# Design review: a minibinder for Stutzerimonas stutzeri thymidine kinase

The target is thymidine kinase from Stutzerimonas stutzeri, or possibly a single domain of it.

Target sequence: MKLEIIRGPAMSGKTTKLQEILRNAGDKGASIMAGVWSPGSLARSVERIASGSLVTTITIDDCSASQLKMLEKVCKASRWPGVTIYAVEAA

Starting binder, 66 residues: SPNYTENQLISLIIIAEDLLQHFGENAGSLTPAQKRLVRRLKVLYRIYKRQLRVVRRRERRARRQQ

Modelled complex:
């Protein structure tokens, strides 16, 4: 998987950018809100989506630093090269 | 319920299963809001699984008519 991190201050349009990315992906997009997940559970669910569906695009809003670190670790394994994660860092 | 595609339903089912597992591992410490979310997730999970069966049946029927 490939990871694209969207950083910026509050109200910089990060969520709007994610919504546009998800809309453009159509039926090949999946969306997750990060807030209730642990880093490990989020990363496992992302891997299960990538392996279990024809998704090319996963959007994740409001990621914590620890969640982003775990996503970076999982993406270094380079599994599912056709899948891109777009993760917004929480402000 | 919106008209989800098969792929969207598979993703929603995976997310629901993983959240239910995550909250099940912490069942003794859930807030009231988290308990309400778990109840909603169980309902949504059943709905999405039924919708997936319907979508798959339609796809099989369509292939047989070609």
């Amino acid at each position: 998987m490939k990871l694209e991190i969207i950083r910026g201050p509050a109200m910089s349009g990060k969520t709007t950018k994610l919504q546009e990315i998800l809309r453009n992906a159509g039926d090949k997009g999946a969306s997750i809100m990060a807030g209730v997940w642990s880093p490990g559970s989020l990363a496992r669910s992302v891997e299960r989506i990538a392996s279990g569906s024809l998704v090319t695009t996963i959007t994740i809003d409001d990621c914590s630093a620890s969640q982003l670190k775990m996503l970076e670790k999982v993406c270094k394994a380079s599994r599912w090269p056709g899948v891109t994660i777009y993760a917004v860092e929480a402000a | 319920s919106p008209n989800y595609t098969e792929n969207q339903l598979i993703s929603l089912i995976i997310i629901a299963e993983d959240l239910l597992q995550h909250f099940g591992e912490n069942a003794g410490s859930l807030t009231p809001a988290q308990k309400r979310l778990v109840r909603r997730l169980k309902v949504l999970y059943r709905i999405y699984k039924r919708q997936l069966r319907v979508v798959r049946r339609r796809e099989r029927r369509a292939r047989r008519q070609q």

The site spans a target helix bearing S41, S45, R48 and I49, a strand carrying A30 and I32, and loops that supply D27, V36 to S38 and S53 to V55. The starting binder, which is the initial lead, lays its first helix across this surface. All structures here are computed, and each mutation's effect is inferred from the modelled interface rather than measured.

## 1. Q8G

Versus the current lead, Q8G is predicted to bind far worse. Binder Q8, in the first helix, rests against target D27, and with glycine the complex has no reliable pose. Removing the side chain and loosening the helix may both contribute.

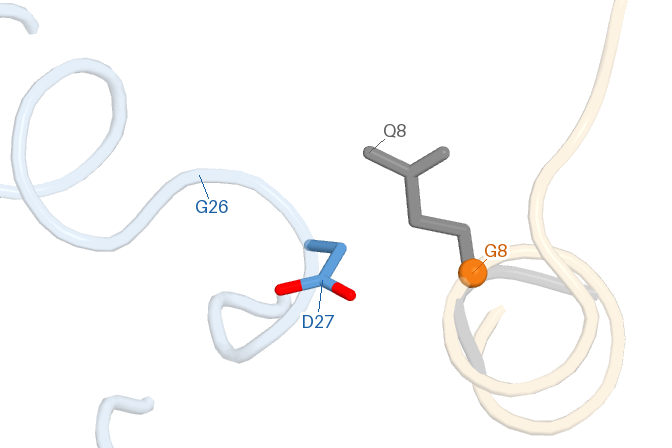
Q8G laid onto the lead's pose near target G26 and D27, with the old side chain gray, the new residue orange and target residues blue. Only one of the repeated predictions is pictured each time, with dashes for its possible hydrogen bonds; the text follows the consensus of the predictions, so the two can differ.

## 2. E17F

If E17F is made, the binder is expected to bind the target far worse. Binder E17 forms a salt bridge with target R48. Phenylalanine has no charge to pair with the arginine, which probably explains why the variant cannot be placed with confidence.

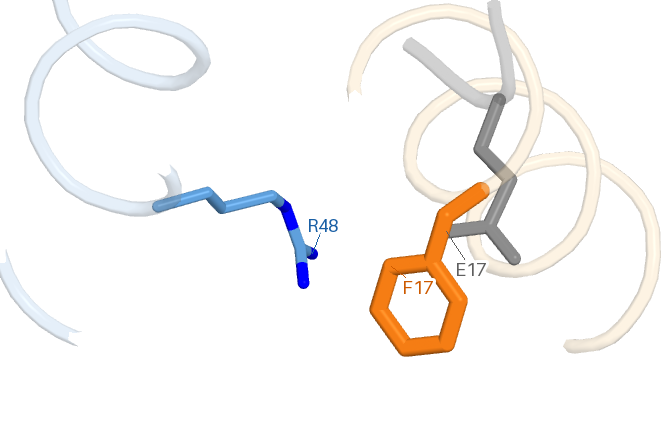
E17F beside target R48.

## 3. Q8I

Carrying Q8I, the modelled complex appears far less stable than the current lead. No dependable pose emerges when isoleucine replaces the glutamine next to target D27. Both glycine and isoleucine favor a helix less than glutamine does and lack its polar amide, and either difference could matter.

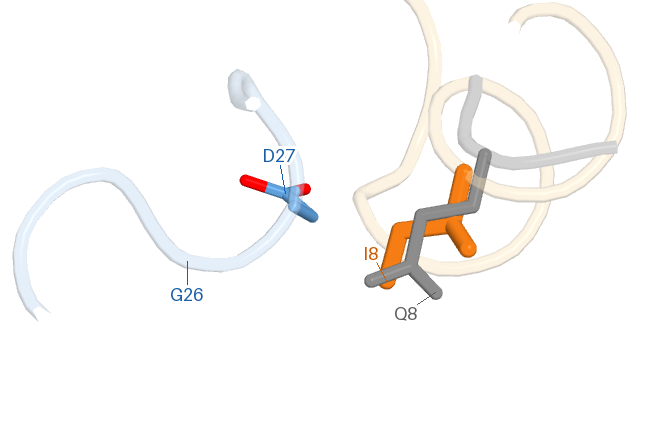
Q8I overlaid on the lead's pose near target G26 and D27.

## 4. F23W

Compared with the current lead, F23W has far weaker predicted binding. Binder F23 leans on V36 in a target loop, whereas the tryptophan variant has no clear placement. The larger ring system may not fit at this end of the first helix.

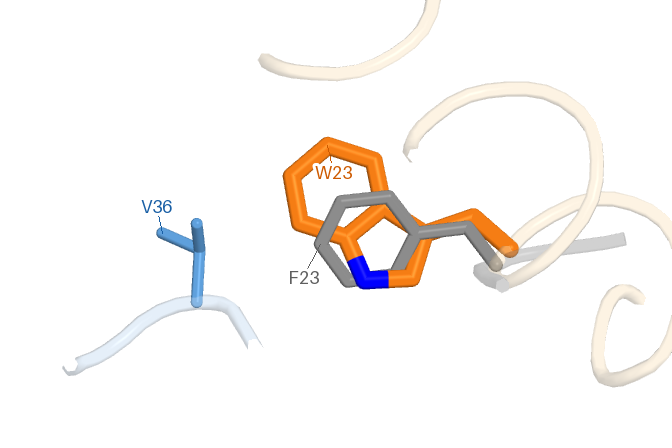
F23W next to target V36.

## 5. I15M

With I15M, the binder is predicted to hold the target far less well. Binder I15 sits in a hydrophobic patch formed by target I32, W37 and I49. Methionine is also nonpolar, yet it leaves the pose uncertain, suggesting that this lead depends on isoleucine's compact, less flexible shape.

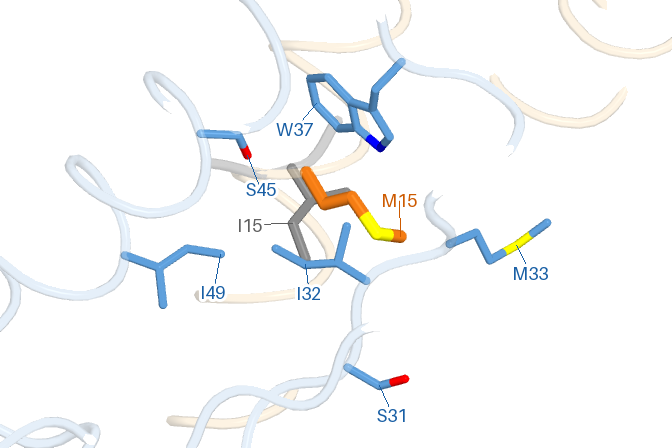
I15M among target I32, W37, S45 and I49.

## 6. I14E

The computed complex looks far less stable with I14E than without it. Binder I14 lies against target R48 and I49. Glutamate could in principle pair with the arginine, but no convincing pose results, plausibly because it puts a charge where nonpolar packing is needed.

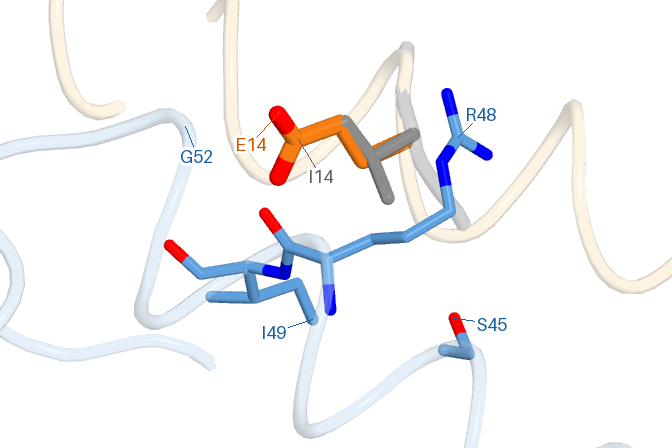
I14E superimposed on the lead's pose beside target R48 and I49.

## 7. S11W

Against the current lead, S11W is predicted to bind far worse. Binder S11 only grazes target A30, I49, S53 and V55, which suggests a little unfilled space. The tryptophan variant finds no trustworthy placement, probably because an indole ring is much bigger than that space.

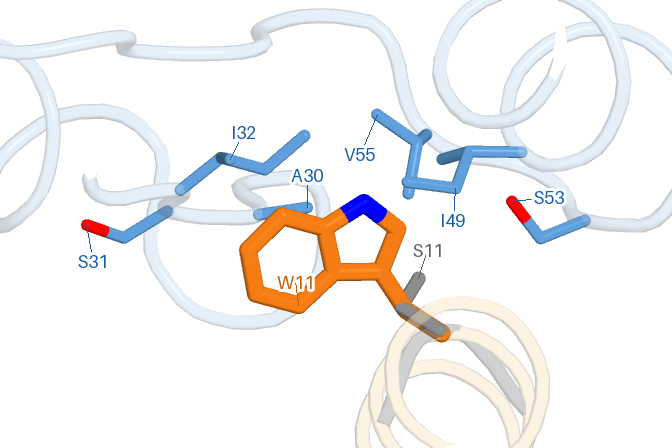
S11W laid onto the lead's pose among target A30, I49, S53 and V55.

## 8. I10L

If I10L is made, binding is expected to weaken. Binder I10 touches target S53, while leucine reaches target L54 instead, and binder N7 loses its hydrogen bond to the backbone of target D27. Moving the side chain's branch point seems to disturb how the start of the helix sits against these loops.

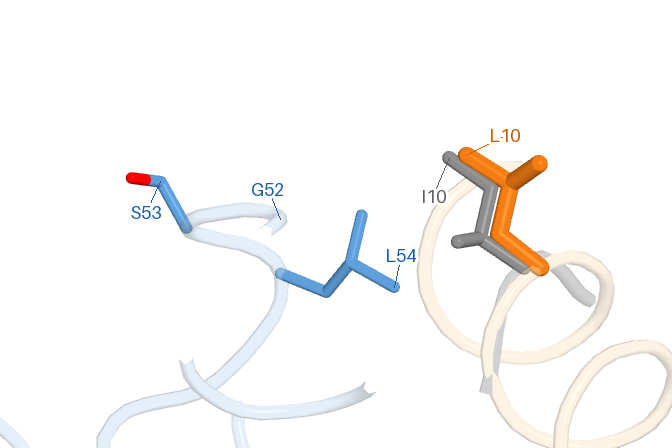
I10L alongside target G52, S53 and L54.

## 9. I15W

Carrying I15W, the predicted complex is far less stable than the current lead. Isoleucine's fit against target I32, W37 and I49 gives way to an unresolved pose. Tryptophan offers more hydrophobic surface, but its bulk likely keeps the helix from seating.

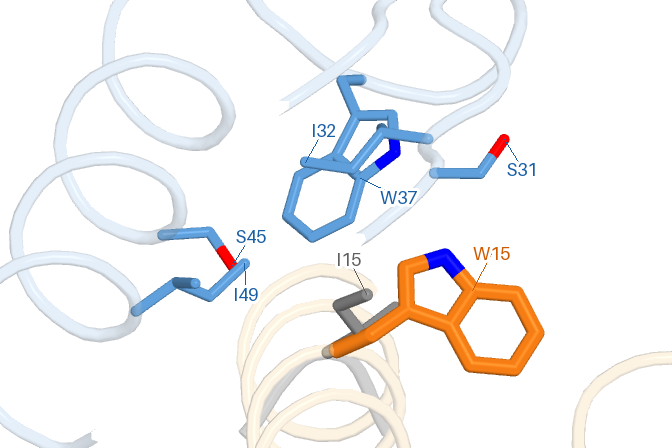
I15W overlaid on the lead's pose by target I32, W37 and I49.

## 10. I15L

Relative to the current lead, I15L has far poorer computed binding. Leucine matches isoleucine in size, yet the packing against target I32, W37 and I49 is no longer reliably modelled. In this lead, the patch appears sensitive to shape as well as volume.

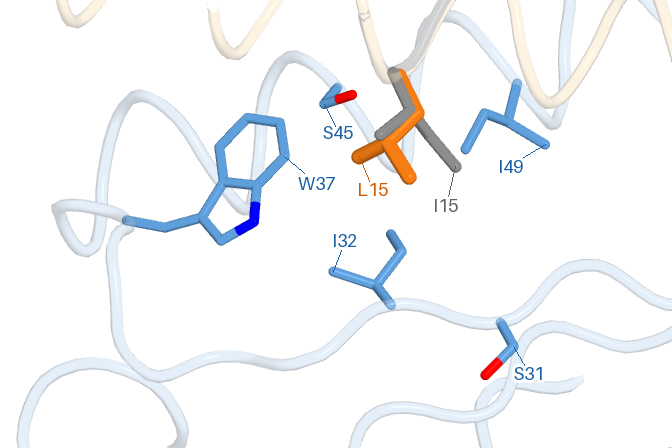
I15L set on the lead's pose near target I32, W37 and I49.

## 11. D18A

With D18A, the binder is expected to bind far worse. Binder D18 nestles against target W37, S45 and R48, hydrogen bonding to the serine and forming a salt bridge with the arginine. Alanine can make neither polar interaction, a likely reason that no firm pose remains.

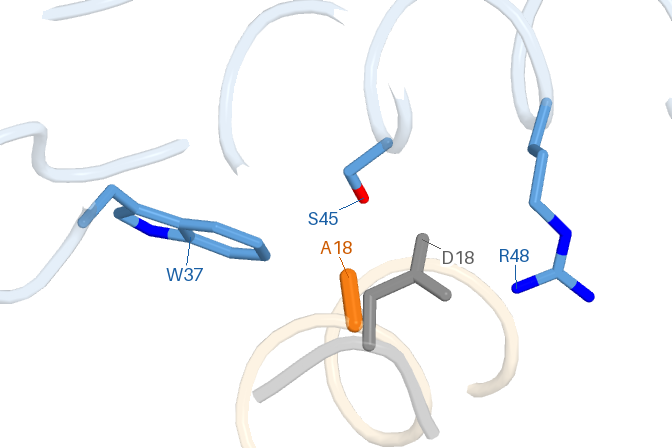
D18A laid onto the lead's pose facing target W37, S45 and R48.

## 12. N7T

Carrying N7T, the modelled complex appears more stable than the current lead. Binder N7 touches target L54 and hydrogen bonds to the backbone of target D27 and L54. Threonine gives up those bonds and packs against target L54 and V55, so its small branched side chain may suit this nonpolar stretch better. N7T is carried forward.

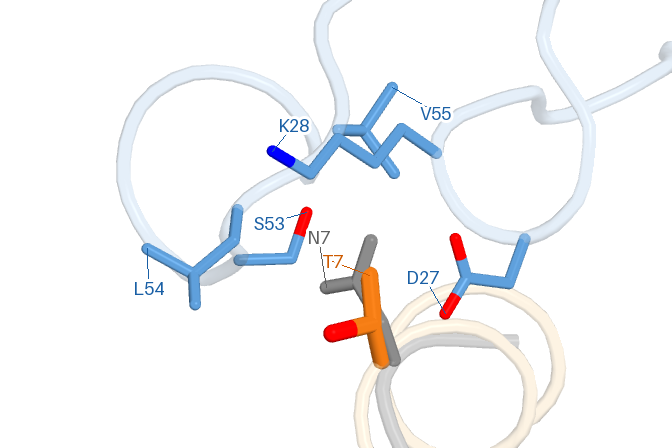
N7T near target D27, L54 and V55.

## 13. S11V

Versus the current lead, S11V is predicted to bind better. Serine only brushes target A30, I49 and V55, while valine packs against A30 and I49. It seems to fill a hydrophobic hollow too small for tryptophan. The gain comes despite lost contacts between binder T7 and target V55, binder Q8 and target D27, and binder I15 and target I32. S11V joins N7T in the lead.

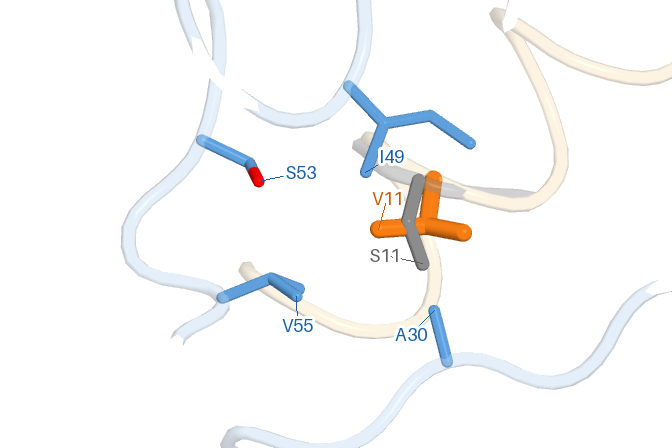
S11V among target A30, I49, S53 and V55.

## 14. D18L

If D18L is made, predicted binding falls sharply. Leucine might cover target W37, but it cannot replace aspartate's hydrogen bond to target S45 or its salt bridge with target R48, and the pose becomes unreliable. Taken with D18A, this points to a need for the carboxylate.

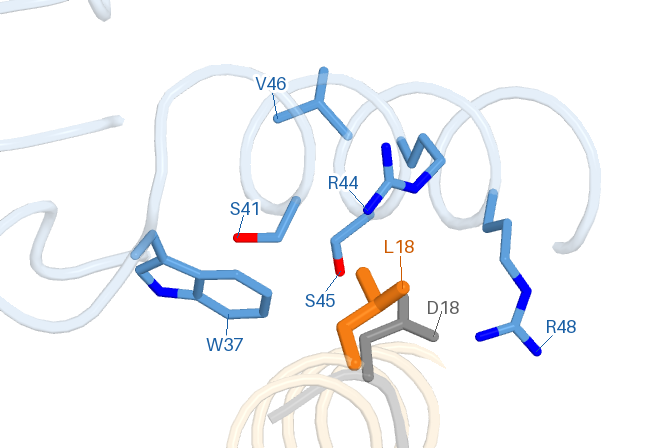
D18L superimposed on the lead's pose by target W37, S45 and R48.

## 15. H22Q

With H22Q, the computed complex appears more stable than the current lead. Binder H22 hydrogen bonds to the backbone of target V36 and touches target S38 and S41. Glutamine keeps these contacts and adds hydrogen bonds to the target's S38 backbone and its S38 and S41 side chains, along with packing against target W37. Binder L37, in the second helix, also comes to rest on target V36.

A flexible amide that both donates and accepts hydrogen bonds seems well matched to this serine-rich edge. The lead now carries N7T, S11V and H22Q.

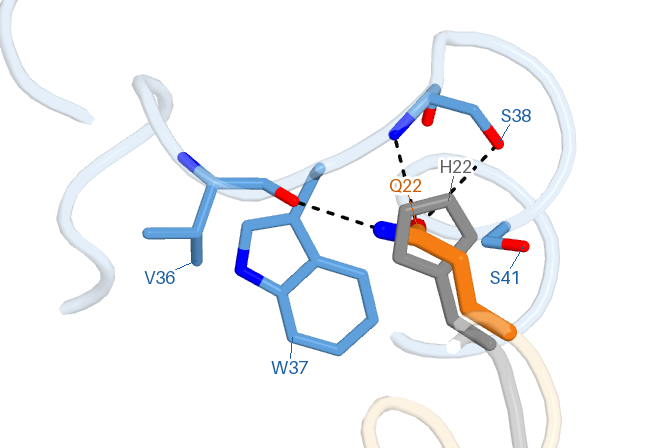
H22Q beside target V36, W37, S38 and S41.

## 16. L19Y

Compared with the current lead, L19Y is predicted to bind far worse. Binder L19 contacts target V36 and W37, but tyrosine retains only W37, and binder L37 also parts from target V36. The larger, more polar ring probably disrupts the nonpolar packing around that valine.

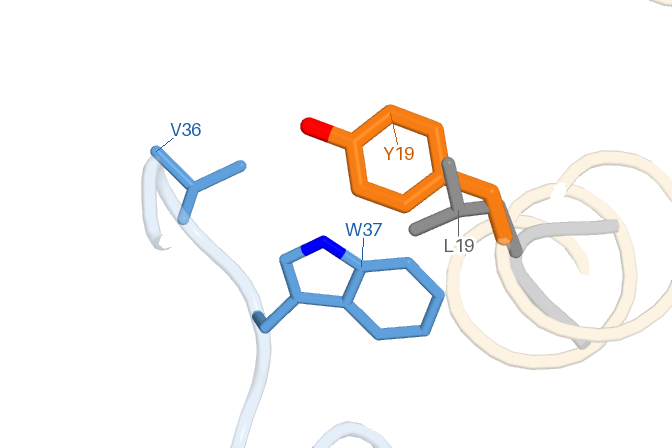
L19Y next to target V36 and W37.

## 17. I15K

If I15K is introduced, the binder is expected to bind far more weakly. In the current lead, binder I15 presses on target W37 and I49, and lysine leaves no credible pose. The cost of burying a charge between these hydrophobic residues is a likely cause.

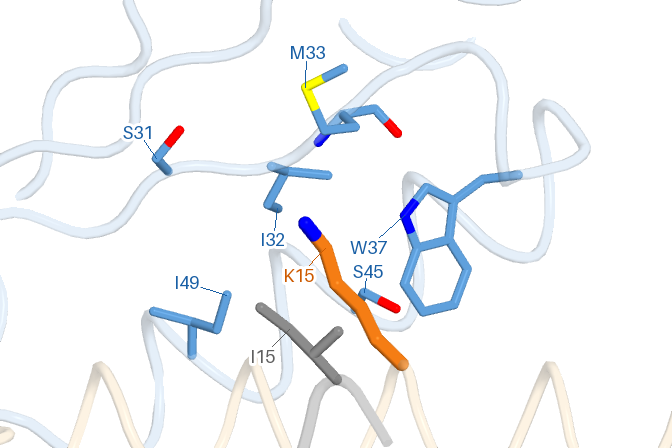
I15K among target I32, W37, S45 and I49.

## 18. I15M

Carrying I15M, the modelled complex appears about as stable as the current lead. Methionine keeps the contacts with target W37 and I49 and reaches target I32, while binder Q21 gains a hydrogen bond to target R44. These additions bring no clear benefit, and the lead keeps isoleucine. The same mutation is very damaging in the starting design, so the retained mutations may together make the interface more tolerant.

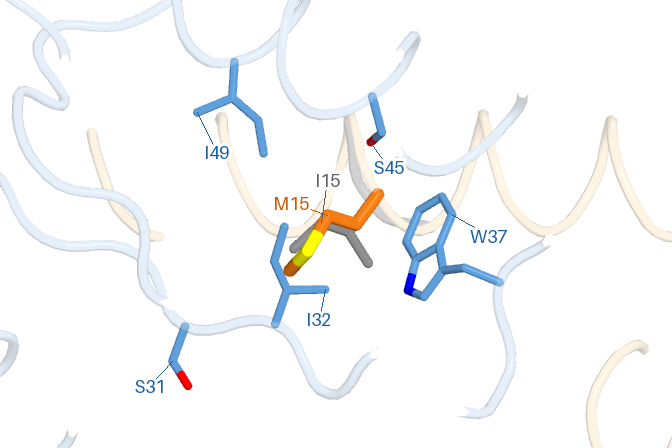
I15M facing target I32, W37 and I49.

## 19. I15H

Versus the current lead, I15H has far weaker predicted binding. Isoleucine's packing against target W37 and I49 gives way to an uncertain placement. A flat, polar imidazole is presumably a poor match for this patch in both shape and chemistry.

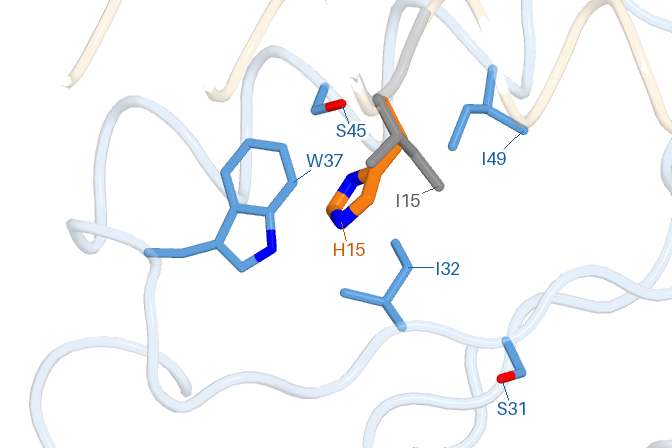
I15H laid onto the lead's pose near target I32, W37 and I49.

## What this target wants

The best design carries N7T, S11V and H22Q. It has a confidently modelled interface and is predicted to bind far better than the start.

Final sequence: SPNYTETQLIVLIIIAEDLLQQFGENAGSLTPAQKRLVRRLKVLYRIYKRQLRVVRRRERRARRQQ

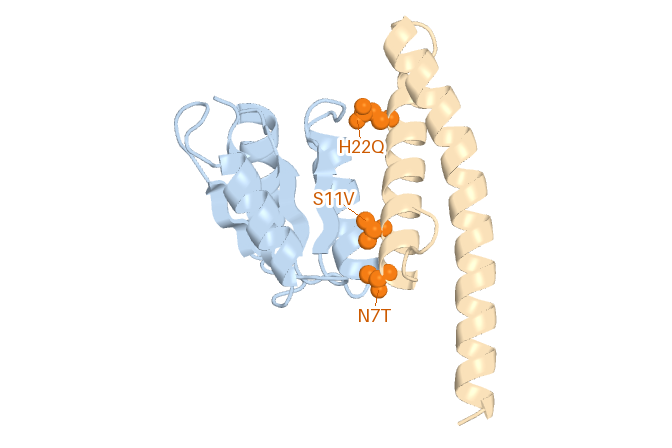
The final complex, with the target pale blue, the binder pale orange and the side chains changed by N7T, S11V and H22Q as orange spheres.

The predictions favor a binder helix with a compact aliphatic face, in which V11, I14, I15 and L19 together cover target A30, I49, W37 and V36. Binder position 11 does better with valine than with serine. Position 15 prefers isoleucine, with methionine matching it only in the improved design.

Beside this face, they favor acidic side chains at binder positions 17 and 18 to pair with target R48, with D18 also bonding to target S45. Glutamine at binder position 22 suits the backbone and serine hydroxyls from target V36 to S41. Near the start of the binder helix, threonine is preferred at position 7, and Q8 and I10 are best kept, although the final contacts do not explain these preferences.

The predictions argue against bulky aromatics at binder positions 11, 15 and 19, tryptophan in place of F23, charged or polar residues at 14 and 15, and nonpolar replacements for either acid. Even exchanging isoleucine for leucine, at 10 or 15, weakens the starting design's predicted binding, so side-chain shape deserves as much attention as hydrophobicity.